# Side-chain replacements in a minibinder against a PRC-barrel protein

A lone tryptophan marks the binding site on the target, a PRC-barrel domain-containing protein from Methanobacteriaceae. It adjoins a hydrophobic patch and a strand whose backbone is available for pairing. The structures and binding effects described here are all computed, and none is measured.

Target sequence: MEEKKLIKGEEKYWSEIKGYQVATNNARILGELEELIINDKTGKITDVVIKVDSGRNVTVKGAKKKGDYLLVPFGKVEKVGEFIIIAE

Starting minibinder, 65 residues: SVHVAKIREERPGSMRVYLERKNISKETLERIARYLSEFLRLFGLEVVEAKAEPNSVYLKFRPAQ

Folding the sequences together gives this model.
Amino acid sequence: MEEKKLIKGEEKYWSEIKGYQVATNNARILGELEELIINDKTGKITDVVIKVDSGRNVTVKGAKKKGDYLLVPFGKVEKVGEFIIIAE
Amino acid sequence: SVHVAKIREERPGSMRVYLERKNISKETLERIARYLSEFLRLFGLEVVEAKAEPNSVYLKFRPAQ
Repeated sequence: MEEKKLIKGEEKYWSEIKGYQVATNNARILGELEELIINDKTGKITDVVIKVDSGRNVTVKGAKKKGDYLLVPFGKVEKVGEFIIIAE
Repeated sequence: SVHVAKIREERPGSMRVYLERKNISKETLERIARYLSEFLRLFGLEVVEAKAEPNSVYLKFRPAQ
């Protein structure tokens, strides 16, 4: 099977989005994006699920910790650059 | 009710999002596609195709212009 040549940057895997580094707006590294939580009645993304780096102790207002994961309200996501930036 | 979205299909420029709950309305699946498109735009990606299926949403995307 012959593949068409892709426009530069079209090849993006979910694995490049999942695993994206996450930090706070105070430059505190949290961990990596793991999953999204979606309200299946409204369709809204409610939370981003972050796998927290071992030993991190960072407080994010409105977030819930569950084991190695931090559930951060999606409204806390400010921007994406080198990191996903979460408001503390 | 809130459910985890499972993203399973990995191909260049595409993804499929599975939802734990079944029998989600087509209207809700279309909303999910729109909100996921907004999420992808944070990464500089533009959704160029979206399909609502009985228990999943398929998205095809590319770098935004």

The binder's first strand pairs with the target backbone at Leu36 and Ile38, while its helix lays Phe39 and Phe43 on the hydrophobic patch. Every replacement is made in the binder, and each mutant is compared with its parent, the best design up to that point.

## 1. Arg31 to Asn

Against the parent, Arg31 to Asn likely ties on predicted binding. The helical arginine only grazes target Thr42 and Gly43, whereas asparagine hydrogen-bonds to the Thr42 backbone. The new bond brings no evident advantage, and Arg31 stays.

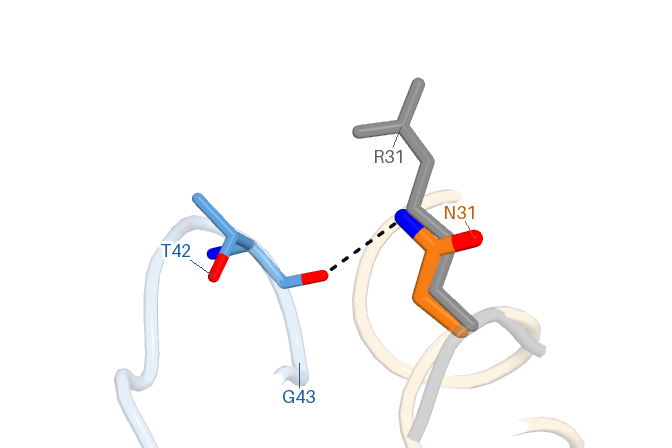
Arg31 to Asn, with the old side chain in gray, the new in orange, and target Thr42 and Gly43 in blue. Throughout, dashed lines are the polar contacts of just the one model drawn; the text counts only contacts that most of the models share.

## 2. Phe39 to His

With Phe39 to His, the modelled interaction suffers greatly. From the helix, phenylalanine contacts target Trp14, Ile17, Leu36, Ile45 and Phe74, but the mutant cannot be placed reliably on the target. A polar imidazole is probably a poor substitute in such greasy surroundings.

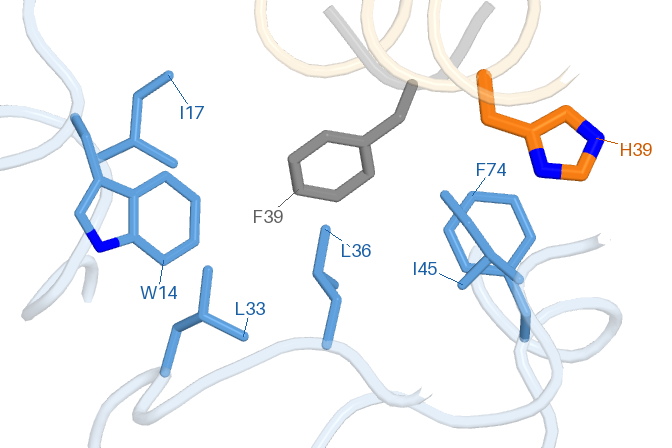
Phe39 to His among target Trp14, Ile17, Leu36, Ile45 and Phe74.

## 3. Arg11 to Phe

In silico, Arg11 to Phe should leave affinity about the same. Neither side chain makes lasting contact with the target from this first-strand position. Elsewhere, binder Ile7 gains target Leu36 and binder Pro63 loses target Gly9. The parent is retained.

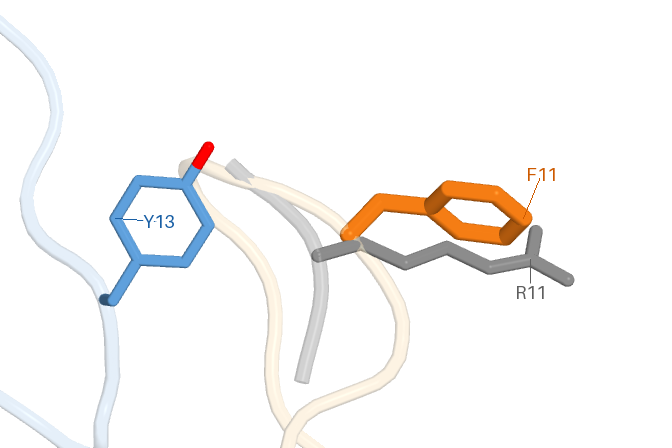
Arg11 to Phe, shown with target Tyr13.

## 4. Glu10 to Tyr and Leu40 to Glu

Should Glu10 to Tyr and Leu40 to Glu be adopted, the target is expected to be held far more weakly. Glu10, in the first strand, has no stable partner, and helical Leu40 just brushes target Ile17. The mutant yields no dependable complex. A charge beside the hydrophobic patch may be responsible, but the two effects cannot be separated.

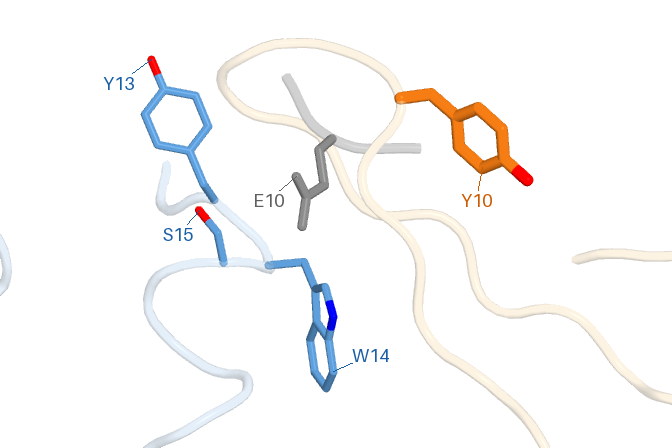
Glu10 to Tyr, shown with target Tyr13, Trp14 and Ser15.

## 5. Thr28 to His

The Thr28 to His mutant is predicted to be a weaker binder than its parent. Both residues reach from the helix to touch target Lys41 and hydrogen-bond to its backbone, but histidine lacks threonine's contact with target Asp40. The ring may fit this loop less well.

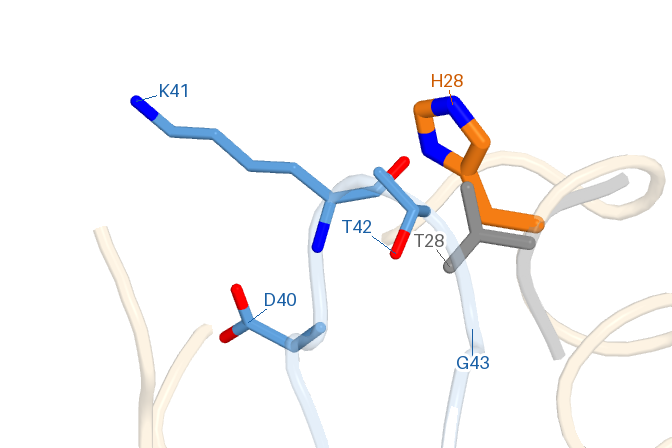
Thr28 to His beside target Asp40, Lys41, Thr42 and Gly43.

## 6. His3 to Leu

His3 to Leu likely wins over the parent on predicted binding. This first-strand position keeps its backbone bond to target Ile38 and still rests against target Asp40, although histidine's hydrogen bond to that aspartate disappears. The contacts do not explain the gain, though leucine may suit the strand better. Leu3 is carried forward.

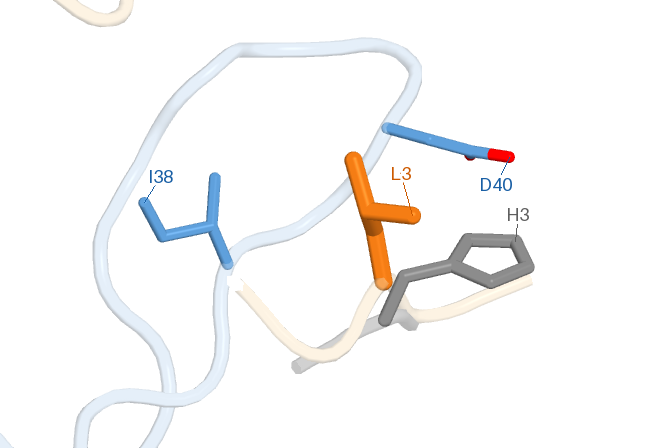
His3 to Leu beside target Ile38 and Asp40.

## 7. Glu9 to Asp

The modelled interaction benefits from Glu9 to Asp. Glutamate, in the first strand, lies against target Tyr13 and Trp14 and bonds to the Trp14 backbone. Aspartate instead meets target Glu16 and Ile17 and bonds to the backbone of Ile17 and Lys18. Binder Ile7 and Met15 also exchange target Trp14 for Ile17, so the shorter carboxylate appears to favor a different arrangement of this segment. Asp9 joins the parent.

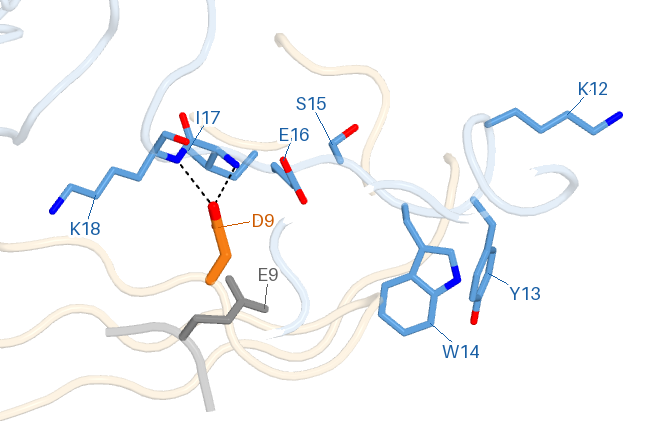
Glu9 to Asp along the target segment from Lys12 to Lys18.

## 8. Thr28 to Val and Ile32 to Val

In silico, Thr28 to Val with Ile32 to Val should lower affinity sharply. On the helix, Val28 settles against target Lys41, which threonine now only grazes, and Val32 keeps isoleucine's partners, target Ile38 and Gly43. Yet the binder shifts, and its Ile7 loses target Ile17, Lys18 and Leu36. Reduced bulk at position 32 is a possible cause, untested on its own.

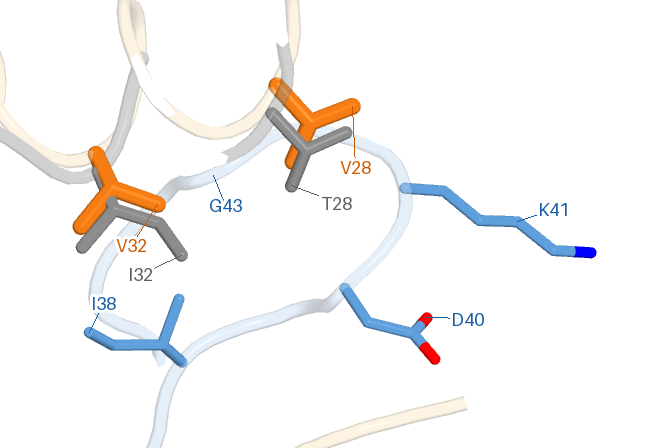
Thr28 to Val and Ile32 to Val, with target Ile38, Asp40, Lys41 and Gly43.

## 9. Met15 to Ile

Should Met15 to Ile be adopted, a weaker hold on the target is predicted. Methionine reaches from the second strand to target Ile17, whereas isoleucine finds no steady partner, presumably because it is shorter. Binder Ile7 also slips from target Ile17 and Lys18 back to Trp14.

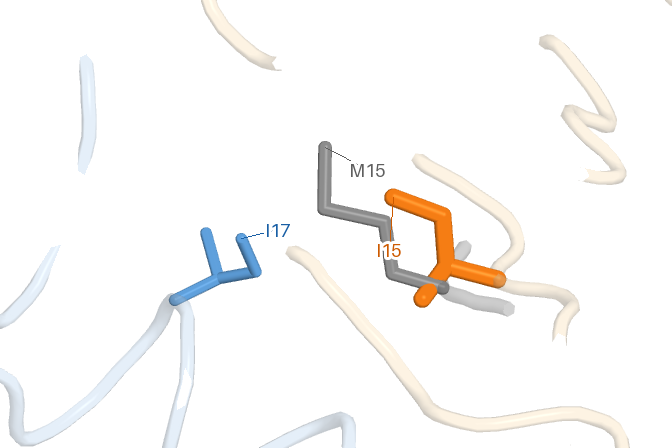
Met15 to Ile, shown with target Ile17.

## 10. Ile7 to Thr

Built from the parent, the Ile7 to Thr mutant is computed to be the weaker binder. Isoleucine, in the first strand, spans target Ile17, Lys18, Leu33 and Leu36, while threonine touches and hydrogen-bonds to target Trp14. The binder moves, and its Asp9 loses the bond to target Ile17. The polar contact apparently cannot repay the lost hydrophobic packing.

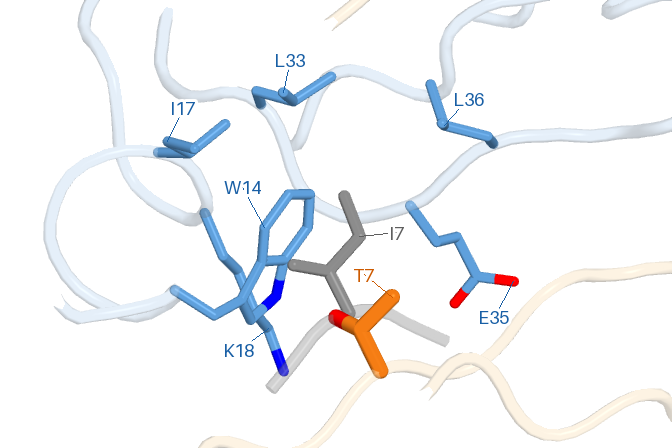
Ile7 to Thr among target Trp14, Ile17, Lys18, Leu33 and Leu36.

## 11. Phe61 to Arg

Against the parent, Phe61 to Arg likely loses on predicted binding. Arginine, in the fourth strand, leans on target Tyr13, which phenylalanine scarcely reaches. The cost may lie elsewhere, since the binder repositions, separating its Ile7 from target Ile17 and Lys18 and its Asp9 from target Glu16.

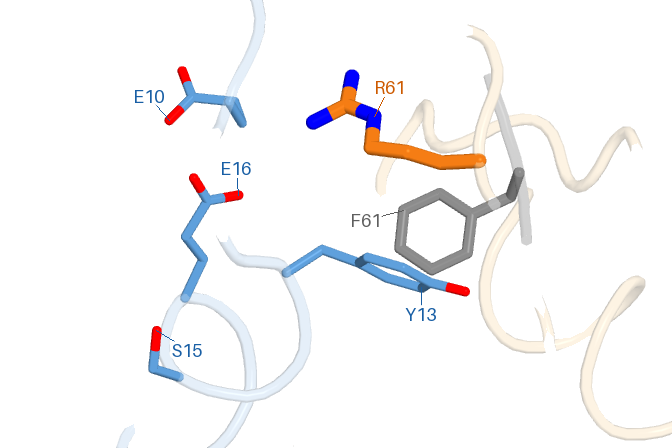
Phe61 to Arg, shown with target Glu10, Tyr13, Ser15 and Glu16.

## 12. Leu40 to Met

The modelled interaction is essentially unaffected by Leu40 to Met. Both side chains extend from the helix to target Ile17, suggesting that either nonpolar residue serves. The parent keeps leucine.

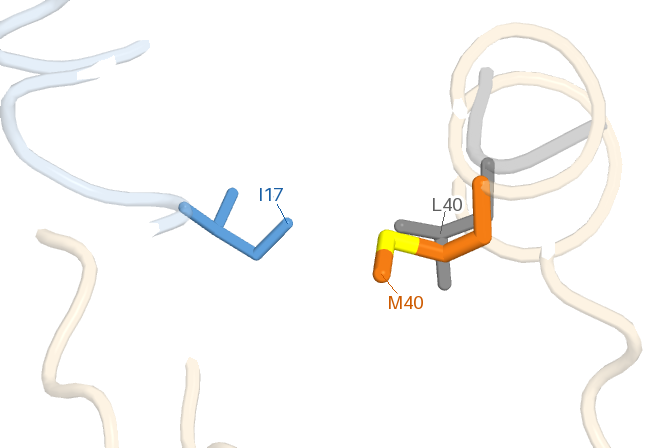
Leu40 to Met beside target Ile17.

## 13. Ile32 to Arg

In silico, Ile32 to Arg should reduce affinity greatly. Isoleucine sits against target Ile38 and Gly43, and with arginine no credible binding arrangement emerges. There is probably little room, or water, for a long charged side chain where the helix meets this surface.

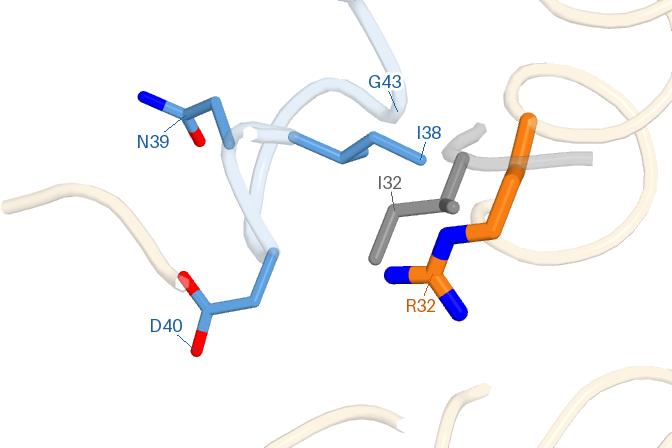
Ile32 to Arg, shown with target Ile38, Asn39, Asp40 and Gly43.

## 14. Val4 to Arg and Thr28 to Val

Should Val4 to Arg and Thr28 to Val be adopted, the target is expected to be held more tightly. In the first strand, arginine turns a simple contact with target Glu35 into a salt bridge, and binder Lys6 also gains contact with that glutamate. Val28 rests on target Lys41, which threonine only skims. The charge pair is a plausible explanation, but neither replacement is isolated. Both are carried forward.

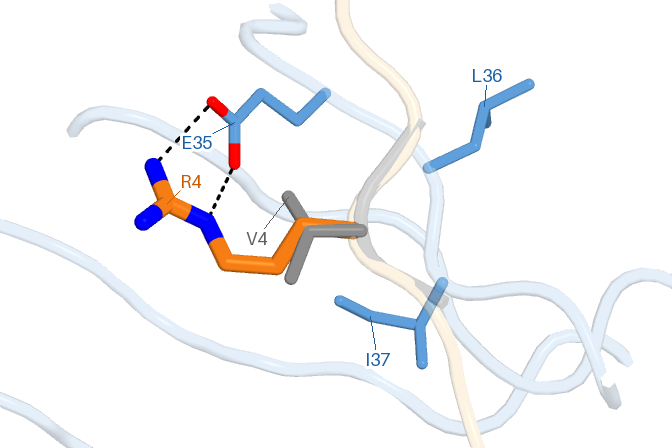
Val4 to Arg beside target Glu35, Leu36 and Ile37.

## 15. Ser1 to Tyr and Val28 to Asn

The mutant combining Ser1 to Tyr and Val28 to Asn is predicted to be much the weaker binder. The terminal residue keeps its backbone bond to target Asp40, and Asn28 adds a bond to the Asp40 backbone while still touching target Lys41. These local contacts do not explain the loss, although farther away binder Ile7 releases target Lys18 and Leu33.

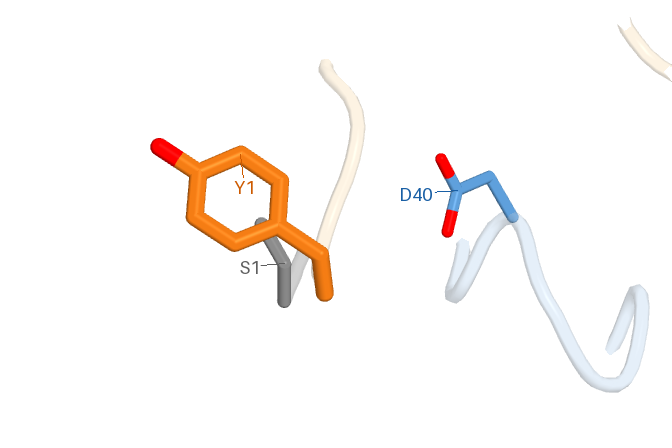
Ser1 to Tyr beside target Asp40.

## 16. Val2 to Asn and Val28 to Thr

Val2 to Asn with Val28 to Thr likely ties with the parent on predicted binding. Asn2 preserves the first strand's contact with target Ile37, and Thr28 returns to glancing contact with target Asp40 and Lys41. Unless the replacements offset each other, this hints that Arg4 matters more than Val28 in mutant 14. The parent stands.

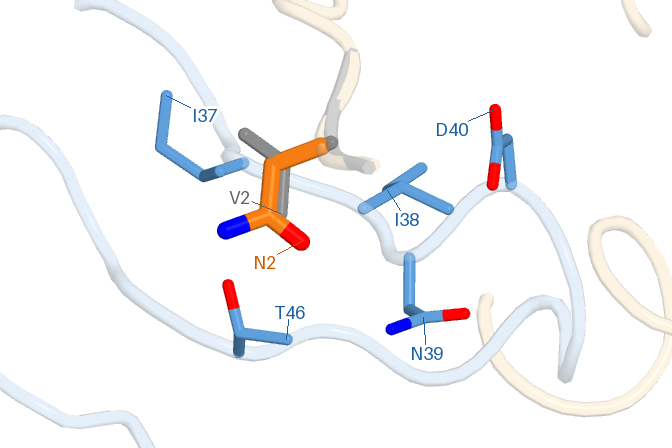
Val2 to Asn, shown with target Ile37, Ile38, Asn39, Asp40 and Thr46.

## 17. Ala5 to Met and Lys6 to Phe

With Ala5 to Met and Lys6 to Phe, the modelled interaction suffers severely. Met5 still touches target Leu36 and Ile38 but lacks alanine's backbone bond to Leu36, and Phe6 gives up lysine's contact with target Glu35. Binder Ile7 also loses target Lys18, Leu33 and Leu36. The added bulk may pry the paired strands apart, though either replacement could be responsible.

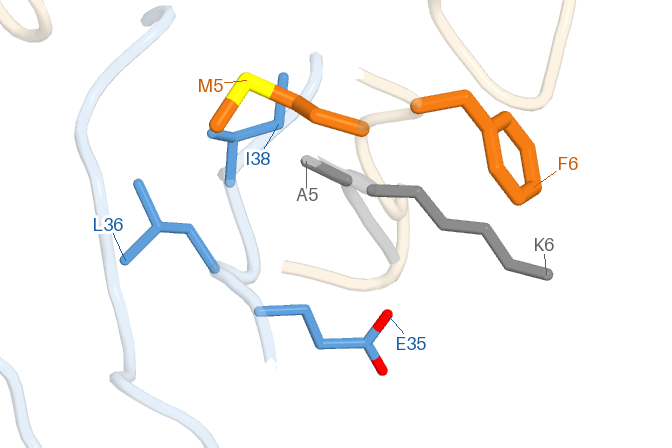
Ala5 to Met and Lys6 to Phe, with target Glu35, Leu36 and Ile38.

## 18. Arg4 to Gly and Tyr35 to Asn

In silico, Arg4 to Gly with Tyr35 to Asn should lower affinity steeply. Glycine removes the salt bridge to target Glu35 and may loosen the strand. On the helix, tyrosine's packing against target Gly43 and Lys44 gives way to a bond to the Gly43 backbone and contact with target Ile45. Both changes may contribute.

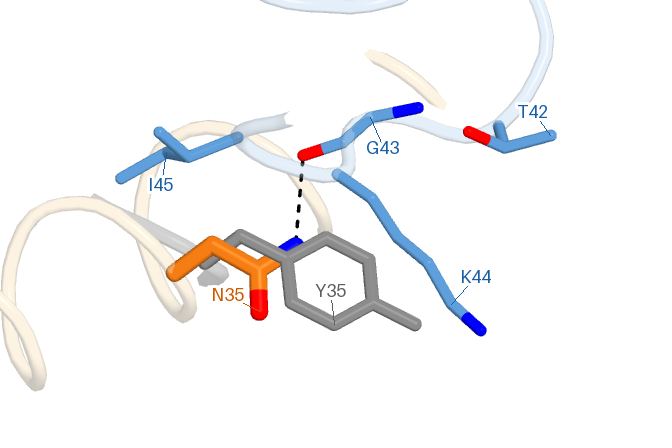
Tyr35 to Asn beside target Thr42, Gly43, Lys44 and Ile45.

## 19. Ile32 to Leu and Phe61 to Asp

Should Ile32 to Leu and Phe61 to Asp be adopted, a far weaker hold is predicted. Leu32 still meets target Ile38 and Gly43, and Asp61, like the parent's phenylalanine, meets target Trp14. However, binder Lys6 loses target Glu35 and binder Phe39 loses target Leu33. Altered branching at position 32 or a carboxylate against the tryptophan could each be costly.

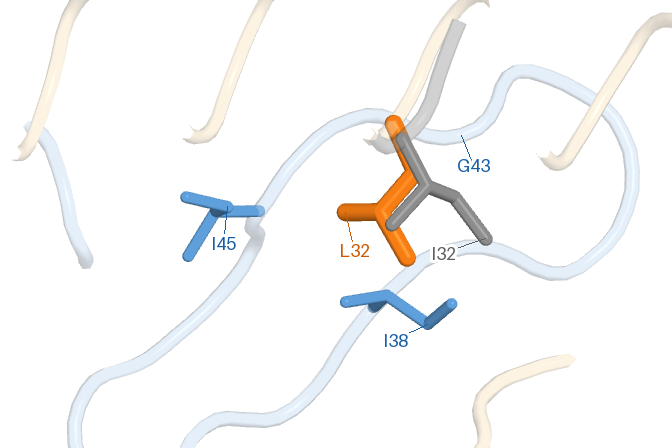
Ile32 to Leu beside target Ile38, Gly43 and Ile45.

## The resulting design

The best design is mutant 14, which carries His3 to Leu, Val4 to Arg, Glu9 to Asp and Thr28 to Val. Its interface is modelled with confidence, and its predicted binding is far better than that of the starting design.

Final sequence: SVLRAKIRDERPGSMRVYLERKNISKEVLERIARYLSEFLRLFGLEVVEAKAEPNSVYLKFRPAQ

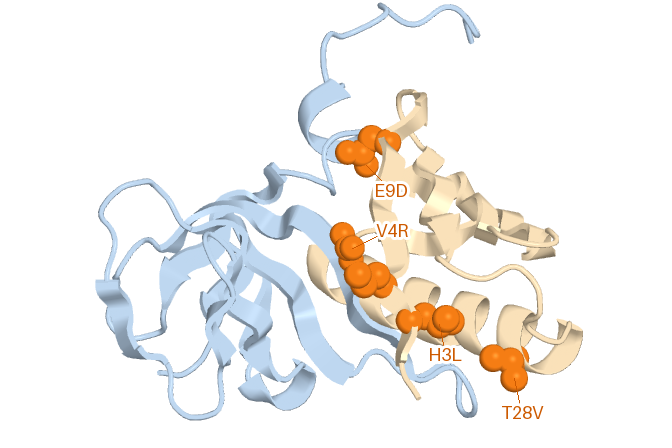
The final complex, with the target in pale blue, the binder in pale orange and the side chains that differ from the start as orange spheres.

## What the target asks of a binder

The predictions favor a first strand that pairs with the target backbone at Leu36 and Ile38. Along it, they favor leucine at position 3, arginine at 4 facing target Glu35, and retention of the small Ala5 and its neighbor Lys6. Hydrophobic Ile7, the short carboxylate of Asp9 and, from the second strand, the long Met15 converge on target Ile17. Many mutants with weaker predicted binding disturb this group, even from a distance.

On the binder's helix, the predictions favor keeping a nonpolar aromatic ring at 39, isoleucine at 32 and, less certainly, tyrosine at 35. Leucine or methionine serves at 40, and valine or threonine appears acceptable at 28. Binder Leu42 and Phe43 also cover the hydrophobic patch but are untested.

The models disfavor polar or charged replacements at binder positions 7, 32, 39 and 61, and even conservative changes at 32 occur only in pairs that fare badly. An added hydrogen bond is no assurance of better predicted binding, particularly when it comes at the expense of hydrophobic packing.